Engineer: What is the target?

Analyst: An ATP-cone domain-containing protein from a Candidatus Parcubacteria bacterium. The sequence may represent just one domain.

Engineer: We start from a nanobody, and both chains are numbered sequentially, without antibody-specific numbering.

Target: MITVIKKGGEVEAFNLNKIKKSLVSVIERTDLSQEKKNEIVEKITKKILKFAKRRKEIFTSEIEALILMELEKECSQAMKIWREYRLAKVENP

Starting nanobody: QVQLQESGGGLVQAGGSLRLSCAVSGSNVDKLNFDWYRQAPGKQRELVASLLLGDFRNYADSVKGRFTITRDNAKNTVYLQMNSLKPEDTAVYYCHAGDAEQIPIFDGGGYWGQGTQVTVSS

Where is the site?

Analyst: On a mostly helical surface centred on target residues N17 to R29, flanked by helices carrying V41, T60 and W82. All structures and outcomes here are model predictions, untested by experiment.

Engineer: Mutations always refer to the binder. What about F56I+I105L? In CDR2, F56 lies against target V24, E28, K37, N38 and V41. In CDR3, I105 contacts target K18, I19 and W82, with a backbone hydrogen bond to S22.

Analyst: The predicted effect is strongly negative, and the binder cannot be placed reliably. Losing the broad aromatic ring may matter, but either mutation could be responsible.

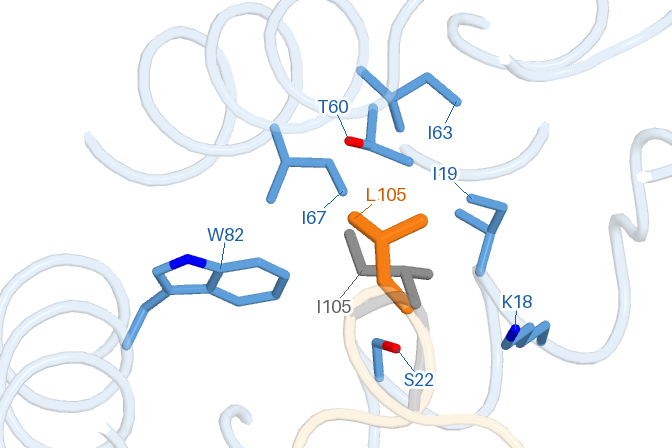
I105L near target I19, S22 and W82, with old side chains gray, new ones orange and target residues blue. Throughout, dashed lines are the polar contacts of just the one model drawn; some don't hold up in repeat predictions, and the text doesn't count them.

Engineer: And I103R+F106W? In CDR3, I103 touches target S22, W82 and Y85, while F106 meets T60, E64, W82 and R86.

Analyst: That ranks far worse, with an uncertain binding position. Added charge and bulk may be hard to accommodate around target W82.

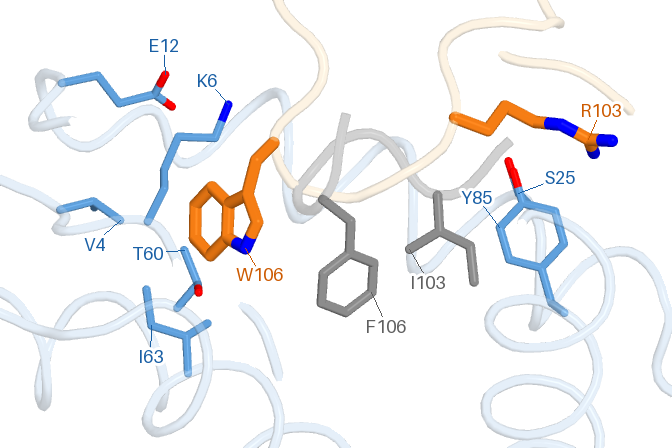
I103R+F106W with target S25, T60, I63 and Y85.

Engineer: L52I+N58H is in CDR2. L52 rests on target K20, K21 and V24, and N58 hydrogen-bonds to K20.

Analyst: It is computed to be highly unfavorable, and no dependable complex emerges. Isoleucine branches closer to the backbone and histidine changes the hydrogen-bond geometry, so either might disturb the fit around K20.

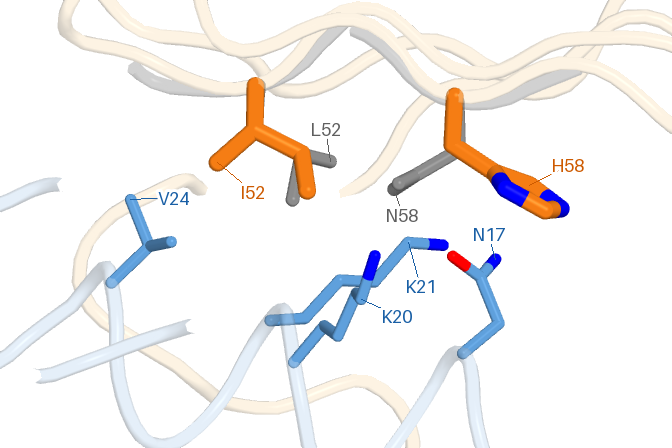
L52I+N58H laid onto the earlier pose, with target K20, K21 and V24.

Engineer: What about D35N+I105V? D35, in CDR1, hydrogen-bonds to target N17 and forms a salt bridge with K21. I105 sits by I19 and W82.

Analyst: The pair is predicted to be very damaging, leaving the placement in doubt. Asparagine cannot form a salt bridge and valine fills less space; both are plausible costs.

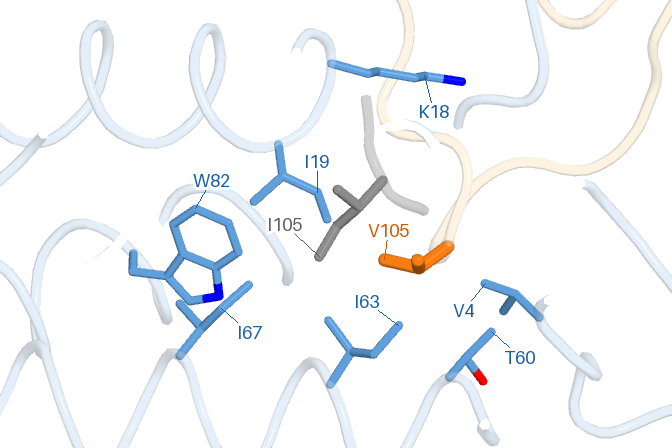
I105V with target I19, I63 and W82.

Engineer: Q102S+F106Y? The backbone of Q102, in CDR3, bonds to target S25, and F106 lies by W82.

Analyst: This ranks worse, again without a trustworthy pose. Serine retains the same backbone groups, so I suspect tyrosine's added hydroxyl, though nothing isolates it.

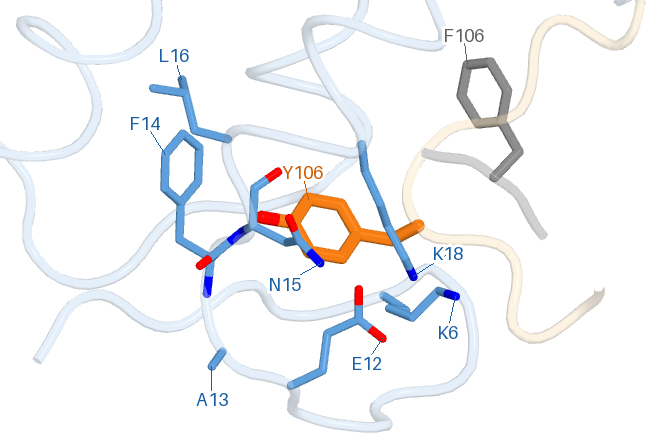
F106Y laid onto the earlier pose, with target K6, E12 and K18.

Engineer: In N33L+F106L, CDR1's N33 only grazes target K21, while F106 spans T60, E64, W82 and R86.

Analyst: The effect is computed to be strongly unfavorable, with no reliable arrangement. Leucine lacks the ring's flat surface, but the lost polar group at 33 could also matter.

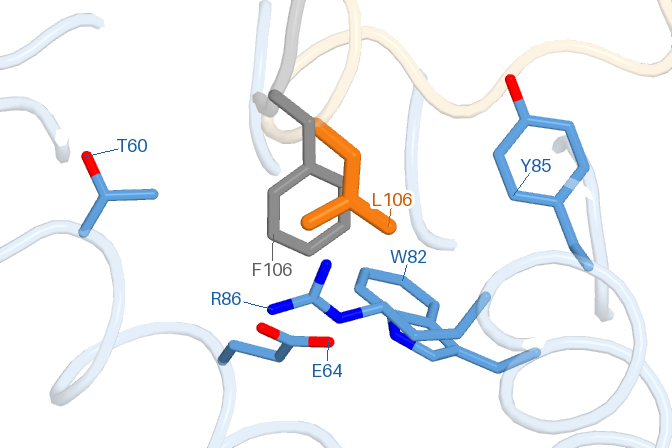
F106L with target T60, E64, W82 and R86.

Engineer: How about G54E+F56Y? G54, in CDR2, brushes target E28 and Q34, and F56 covers V24 and V41.

Analyst: It ranks much worse, and its position is unresolved. The glutamate might repel E28, or the hydroxyl might fit poorly in a partly nonpolar patch.

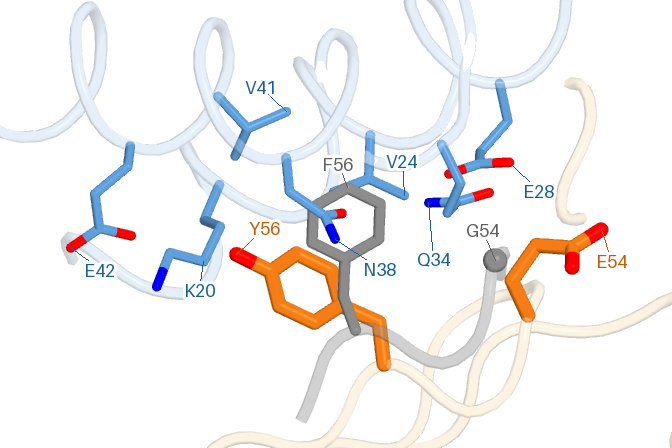
G54E+F56Y with target V24, E28, Q34 and V41.

Engineer: I103E+F106Q replaces two residues that touch target W82.

Analyst: The predicted effect is sharply negative, with no credible pose. Polar side chains probably pay for shedding water against this aromatic surface without finding compensating partners.

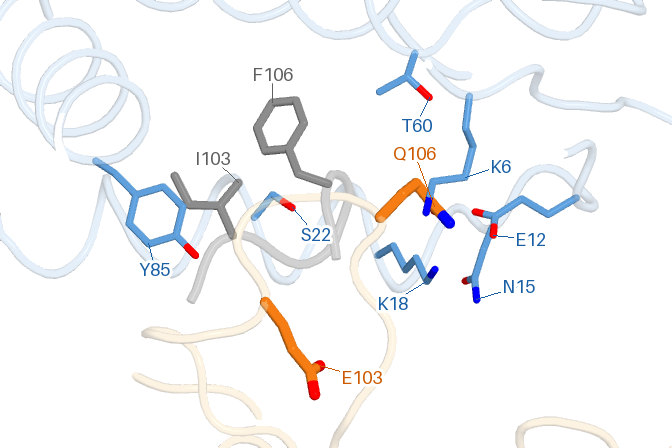
I103E+F106Q laid onto the earlier pose, with target S22, T60 and Y85.

Engineer: What about D55N+I105L? D55, in CDR2, has no consistent target contact. I105 touches target K18, I19, S22 and W82.

Analyst: This is predicted to be advantageous and becomes the working design. L105 keeps the backbone bond to S22 and the W82 contact, and now meets T60 and I63. Leucine may reach this nonpolar spot better. N55 makes no lasting contact, but removing a negative charge near target E28 could help. The result also points toward F56I as the liability in the first variant.

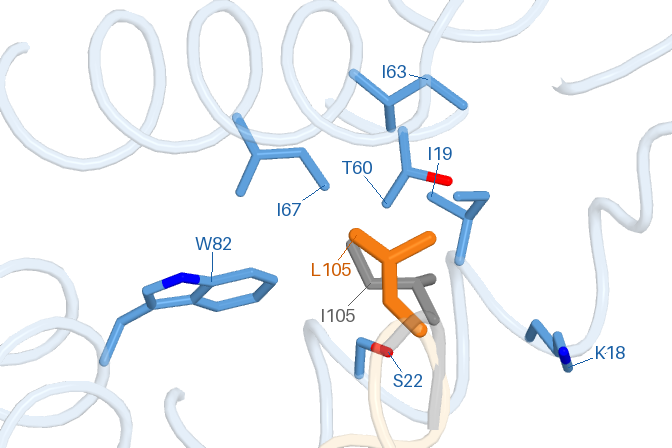
I105L with target S22, T60, I63 and W82.

Engineer: On that background, L53G+G98D? L53, in CDR2, leans on target E28. G98, in CDR3, has no regular partner.

Analyst: It ranks better, so both mutations carry forward. D98 forms a salt bridge with target K21, the lysine that binder D35 also engages. G53 only skims V24, while binder N55 gains contact with Q34. Charge pairing is a likely benefit, and glycine may let CDR2 settle differently.

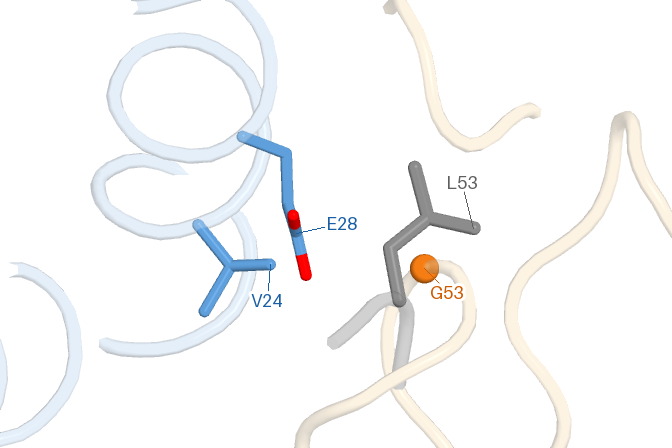
L53G with target V24 and E28.

Engineer: I103P+P104T shifts a proline along CDR3. I103 contacts target S22, W82 and Y85, and P104 touches K21 and S22.

Analyst: The predicted effect is negative. P103 meets K21, S22 and S25 and keeps a backbone bond to Y85, but leaves W82. T104 makes only glancing contacts. The backbone bonds from binder Q102 to S25 and L105 to S22 disappear, suggesting that the loop is reshaped.

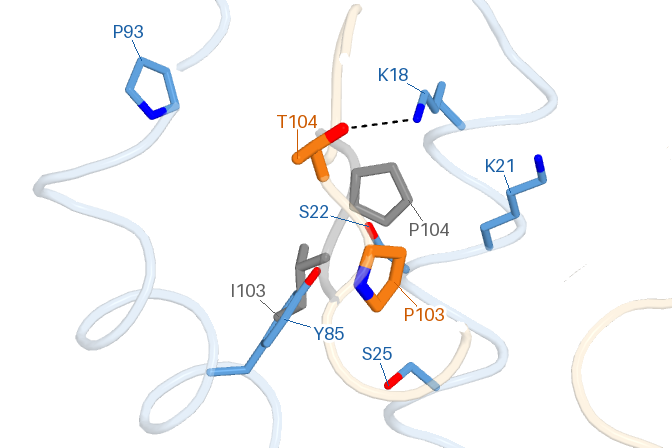
I103P+P104T with target K21, S22, S25 and Y85, the old binder laid onto the new pose.

Engineer: And G54L+I103P? G54 now has no steady partner, and I103 sits against target S22, W82 and Y85.

Analyst: This is computed to be unfavorable. The backbones of L54 and N55 bond to target E28, and P103 still touches its predecessor's neighbours. However, binder A100, E101 and Q102 lose their backbone bonds to S25. Proline's restricted geometry probably suits this stretch poorly.

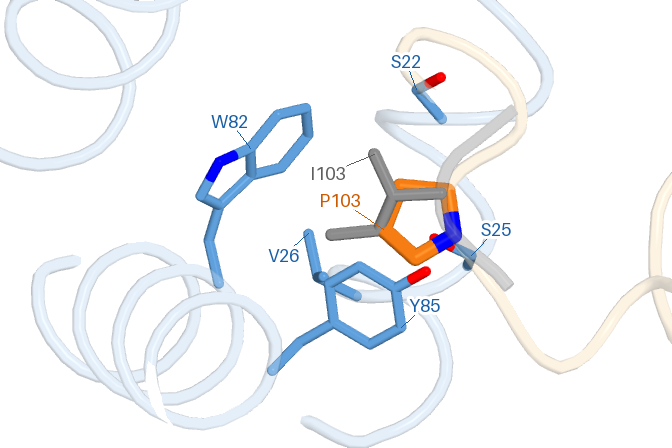
I103P with target S22, S25, W82 and Y85.

Engineer: D98S+I103R changes the salt-bridge partner of target K21 and the isoleucine beside W82.

Analyst: It ranks worse. S98 hardly reaches K21. R103 hydrogen-bonds to target S25 and the backbone of W82, but brings positive charge close to R29, and binder residues 100 to 102 lose their bonds to S25. The new bonds apparently do not repay those costs.

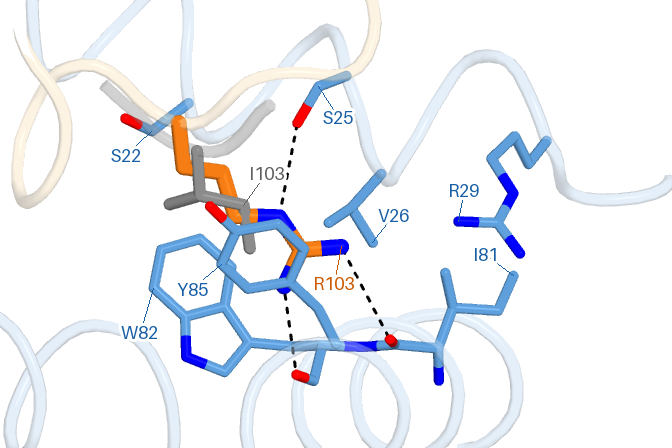
I103R with target S25, R29, W82 and Y85.

Engineer: What about P104T+L105R? P104 touches target K21 and S22. L105 bonds to S22 through its backbone and nestles against T60, I63 and W82.

Analyst: That is predicted to be severely damaging. R105 gains a salt bridge with target E64, but approaches the like-charged R86 and gives up T60, I63 and the S22 bond. T104 makes only faint contact. A charged side chain in this nonpolar spot probably displaces the loop.

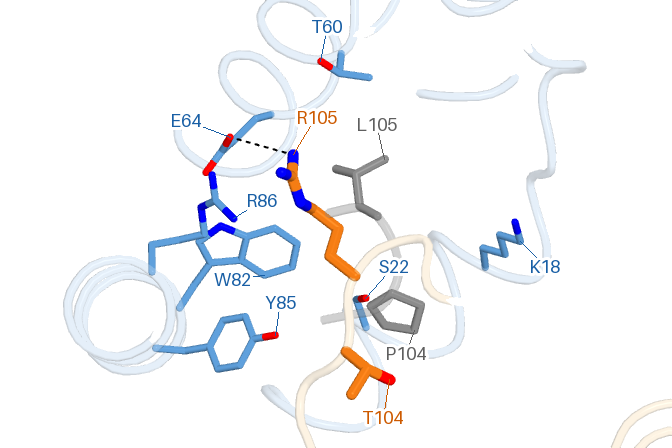
P104T+L105R with target S22, E64, W82 and R86.

Engineer: Then G54L+P104T? G54 lacks a steady contact, and P104 rests against target K21 and S22.

Analyst: The predicted effect is positive, and this becomes the working design. The backbones of L54 and N55 bond to target E28. T104 touches K18 and K21 and forms a backbone bond with S22, plausibly because threonine has the amide hydrogen that proline lacks. Both mutations appeared in poorer variants, so their value seems to depend on keeping binder I103 and L105.

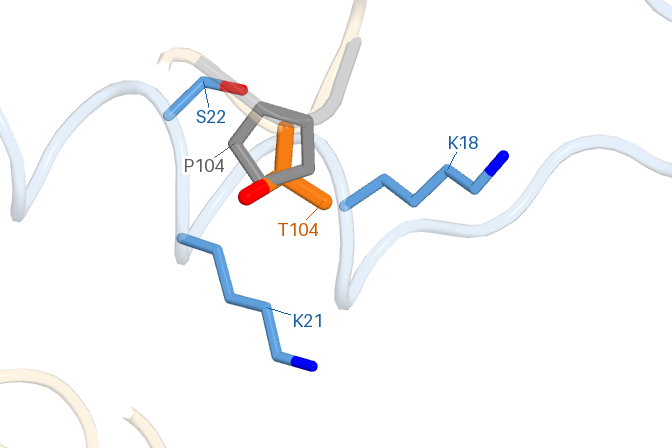
P104T with target K18, K21 and S22.

Engineer: How does N55V+F56L fare? N55 now hydrogen-bonds to target Q34 and, through its backbone, to E28. F56 spans V24, E28, K37, N38 and V41.

Analyst: It ranks worse. V55 touches Q34 without bonding, L56 retains only V41, and the backbone bonds to E28 vanish. The smaller or less polar replacements seem unable to hold CDR2 as snugly.

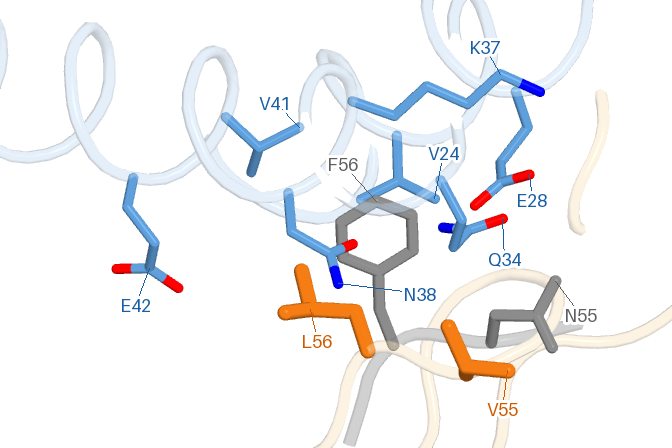
N55V+F56L with target E28, Q34 and V41.

Engineer: L52A+F106V? L52 contacts target K20, K21 and V24, and F106 contacts T60, E64, W82 and R86.

Analyst: This is predicted to be tolerated, ranking about the same, so the working design stays. A52 keeps K21 and V24. V106 moves to target K6, E12 and P93, while binder D98 gains a salt bridge with K18 and D107 a backbone bond to E12. The rearrangement may offset lost contacts, so valine is not simply filling the ring's place.

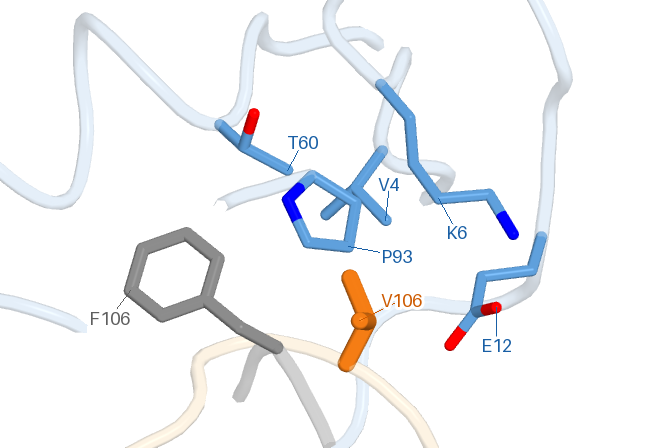
F106V with target K6, E12 and P93, the old binder laid onto the new pose.

Engineer: And N55M+F56I? N55 bonds to target E28 and Q34, and F56 stretches from V24 to V41.

Analyst: The pair is computed to be unfavorable. M55 touches Q34 but makes no hydrogen bonds. I56 keeps V24, N38 and V41 while losing E28 and K37. Nonpolar bulk alone appears insufficient here.

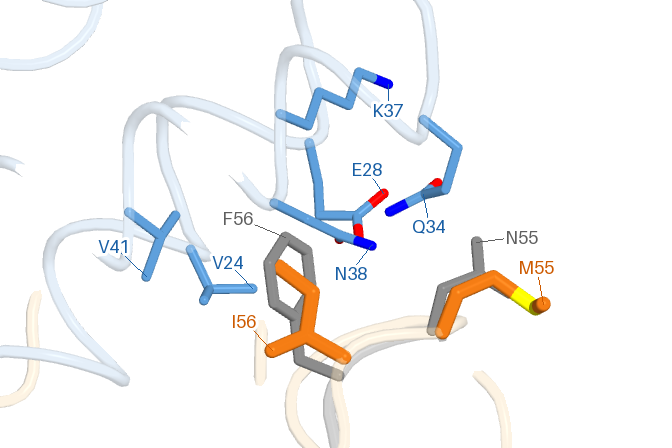
N55M+F56I with target V24, Q34, N38 and V41.

Engineer: F56L+F106G replaces the ring against target V24 and V41 and the one against W82 and R86.

Analyst: It ranks far worse. L56 reaches only N38 and V41, and G106 offers just a backbone bond to K18. Binder D107 gains a salt bridge with target K6, but N55 and Q102 lose their backbone bonds. Removing both rings probably loosens both loops.

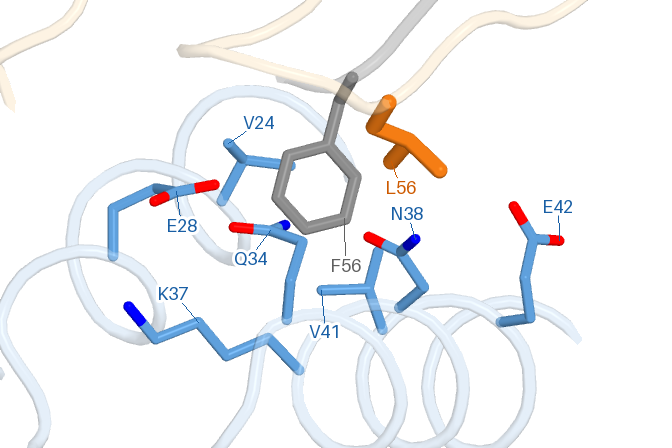
F56L with target V24, N38 and V41.

Engineer: Which design is best overall?

Analyst: The one carrying L53G+G54L+D55N+G98D+P104T+I105L. It ranks far better than the start and has a confidently predicted interface.

Final nanobody: QVQLQESGGGLVQAGGSLRLSCAVSGSNVDKLNFDWYRQAPGKQRELVASLLGLNFRNYADSVKGRFTITRDNAKNTVYLQMNSLKPEDTAVYYCHADDAEQITLFDGGGYWGQGTQVTVSS

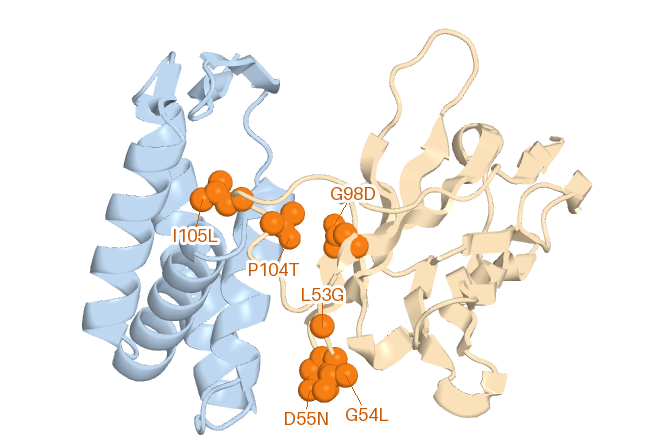
The final complex, with the target pale blue, the binder pale orange and side chains that differ from the start as orange spheres.

Engineer: So what does this target want from a binder?

Analyst: The predictions favor acidic partners for target K21, supplied by binder D35 and D98. In CDR2, they favor phenylalanine at 56 across target V24 and V41, asparagine at 55 for Q34, and a backbone that can bond to E28. Binder L52 and N58 sit against target K20, although alanine at 52 is tolerated in one pairing.

In CDR3, they favor nonpolar side chains around target W82: isoleucine at 103, leucine at 105 and phenylalanine at 106, with valine there breaking even only in a rearranged loop. The backbone matters too, with binder residues 100 to 102 bonding to target S25, and T104 and L105 to S22. Binder D107 adds a hydrogen bond to target Y85 and a salt bridge with K89.

Every mutation came paired, so individual effects remain inferences. Still, the predictions argue against replacing F56, putting proline or charge at 103, placing arginine at 105, or removing the acids facing target K21.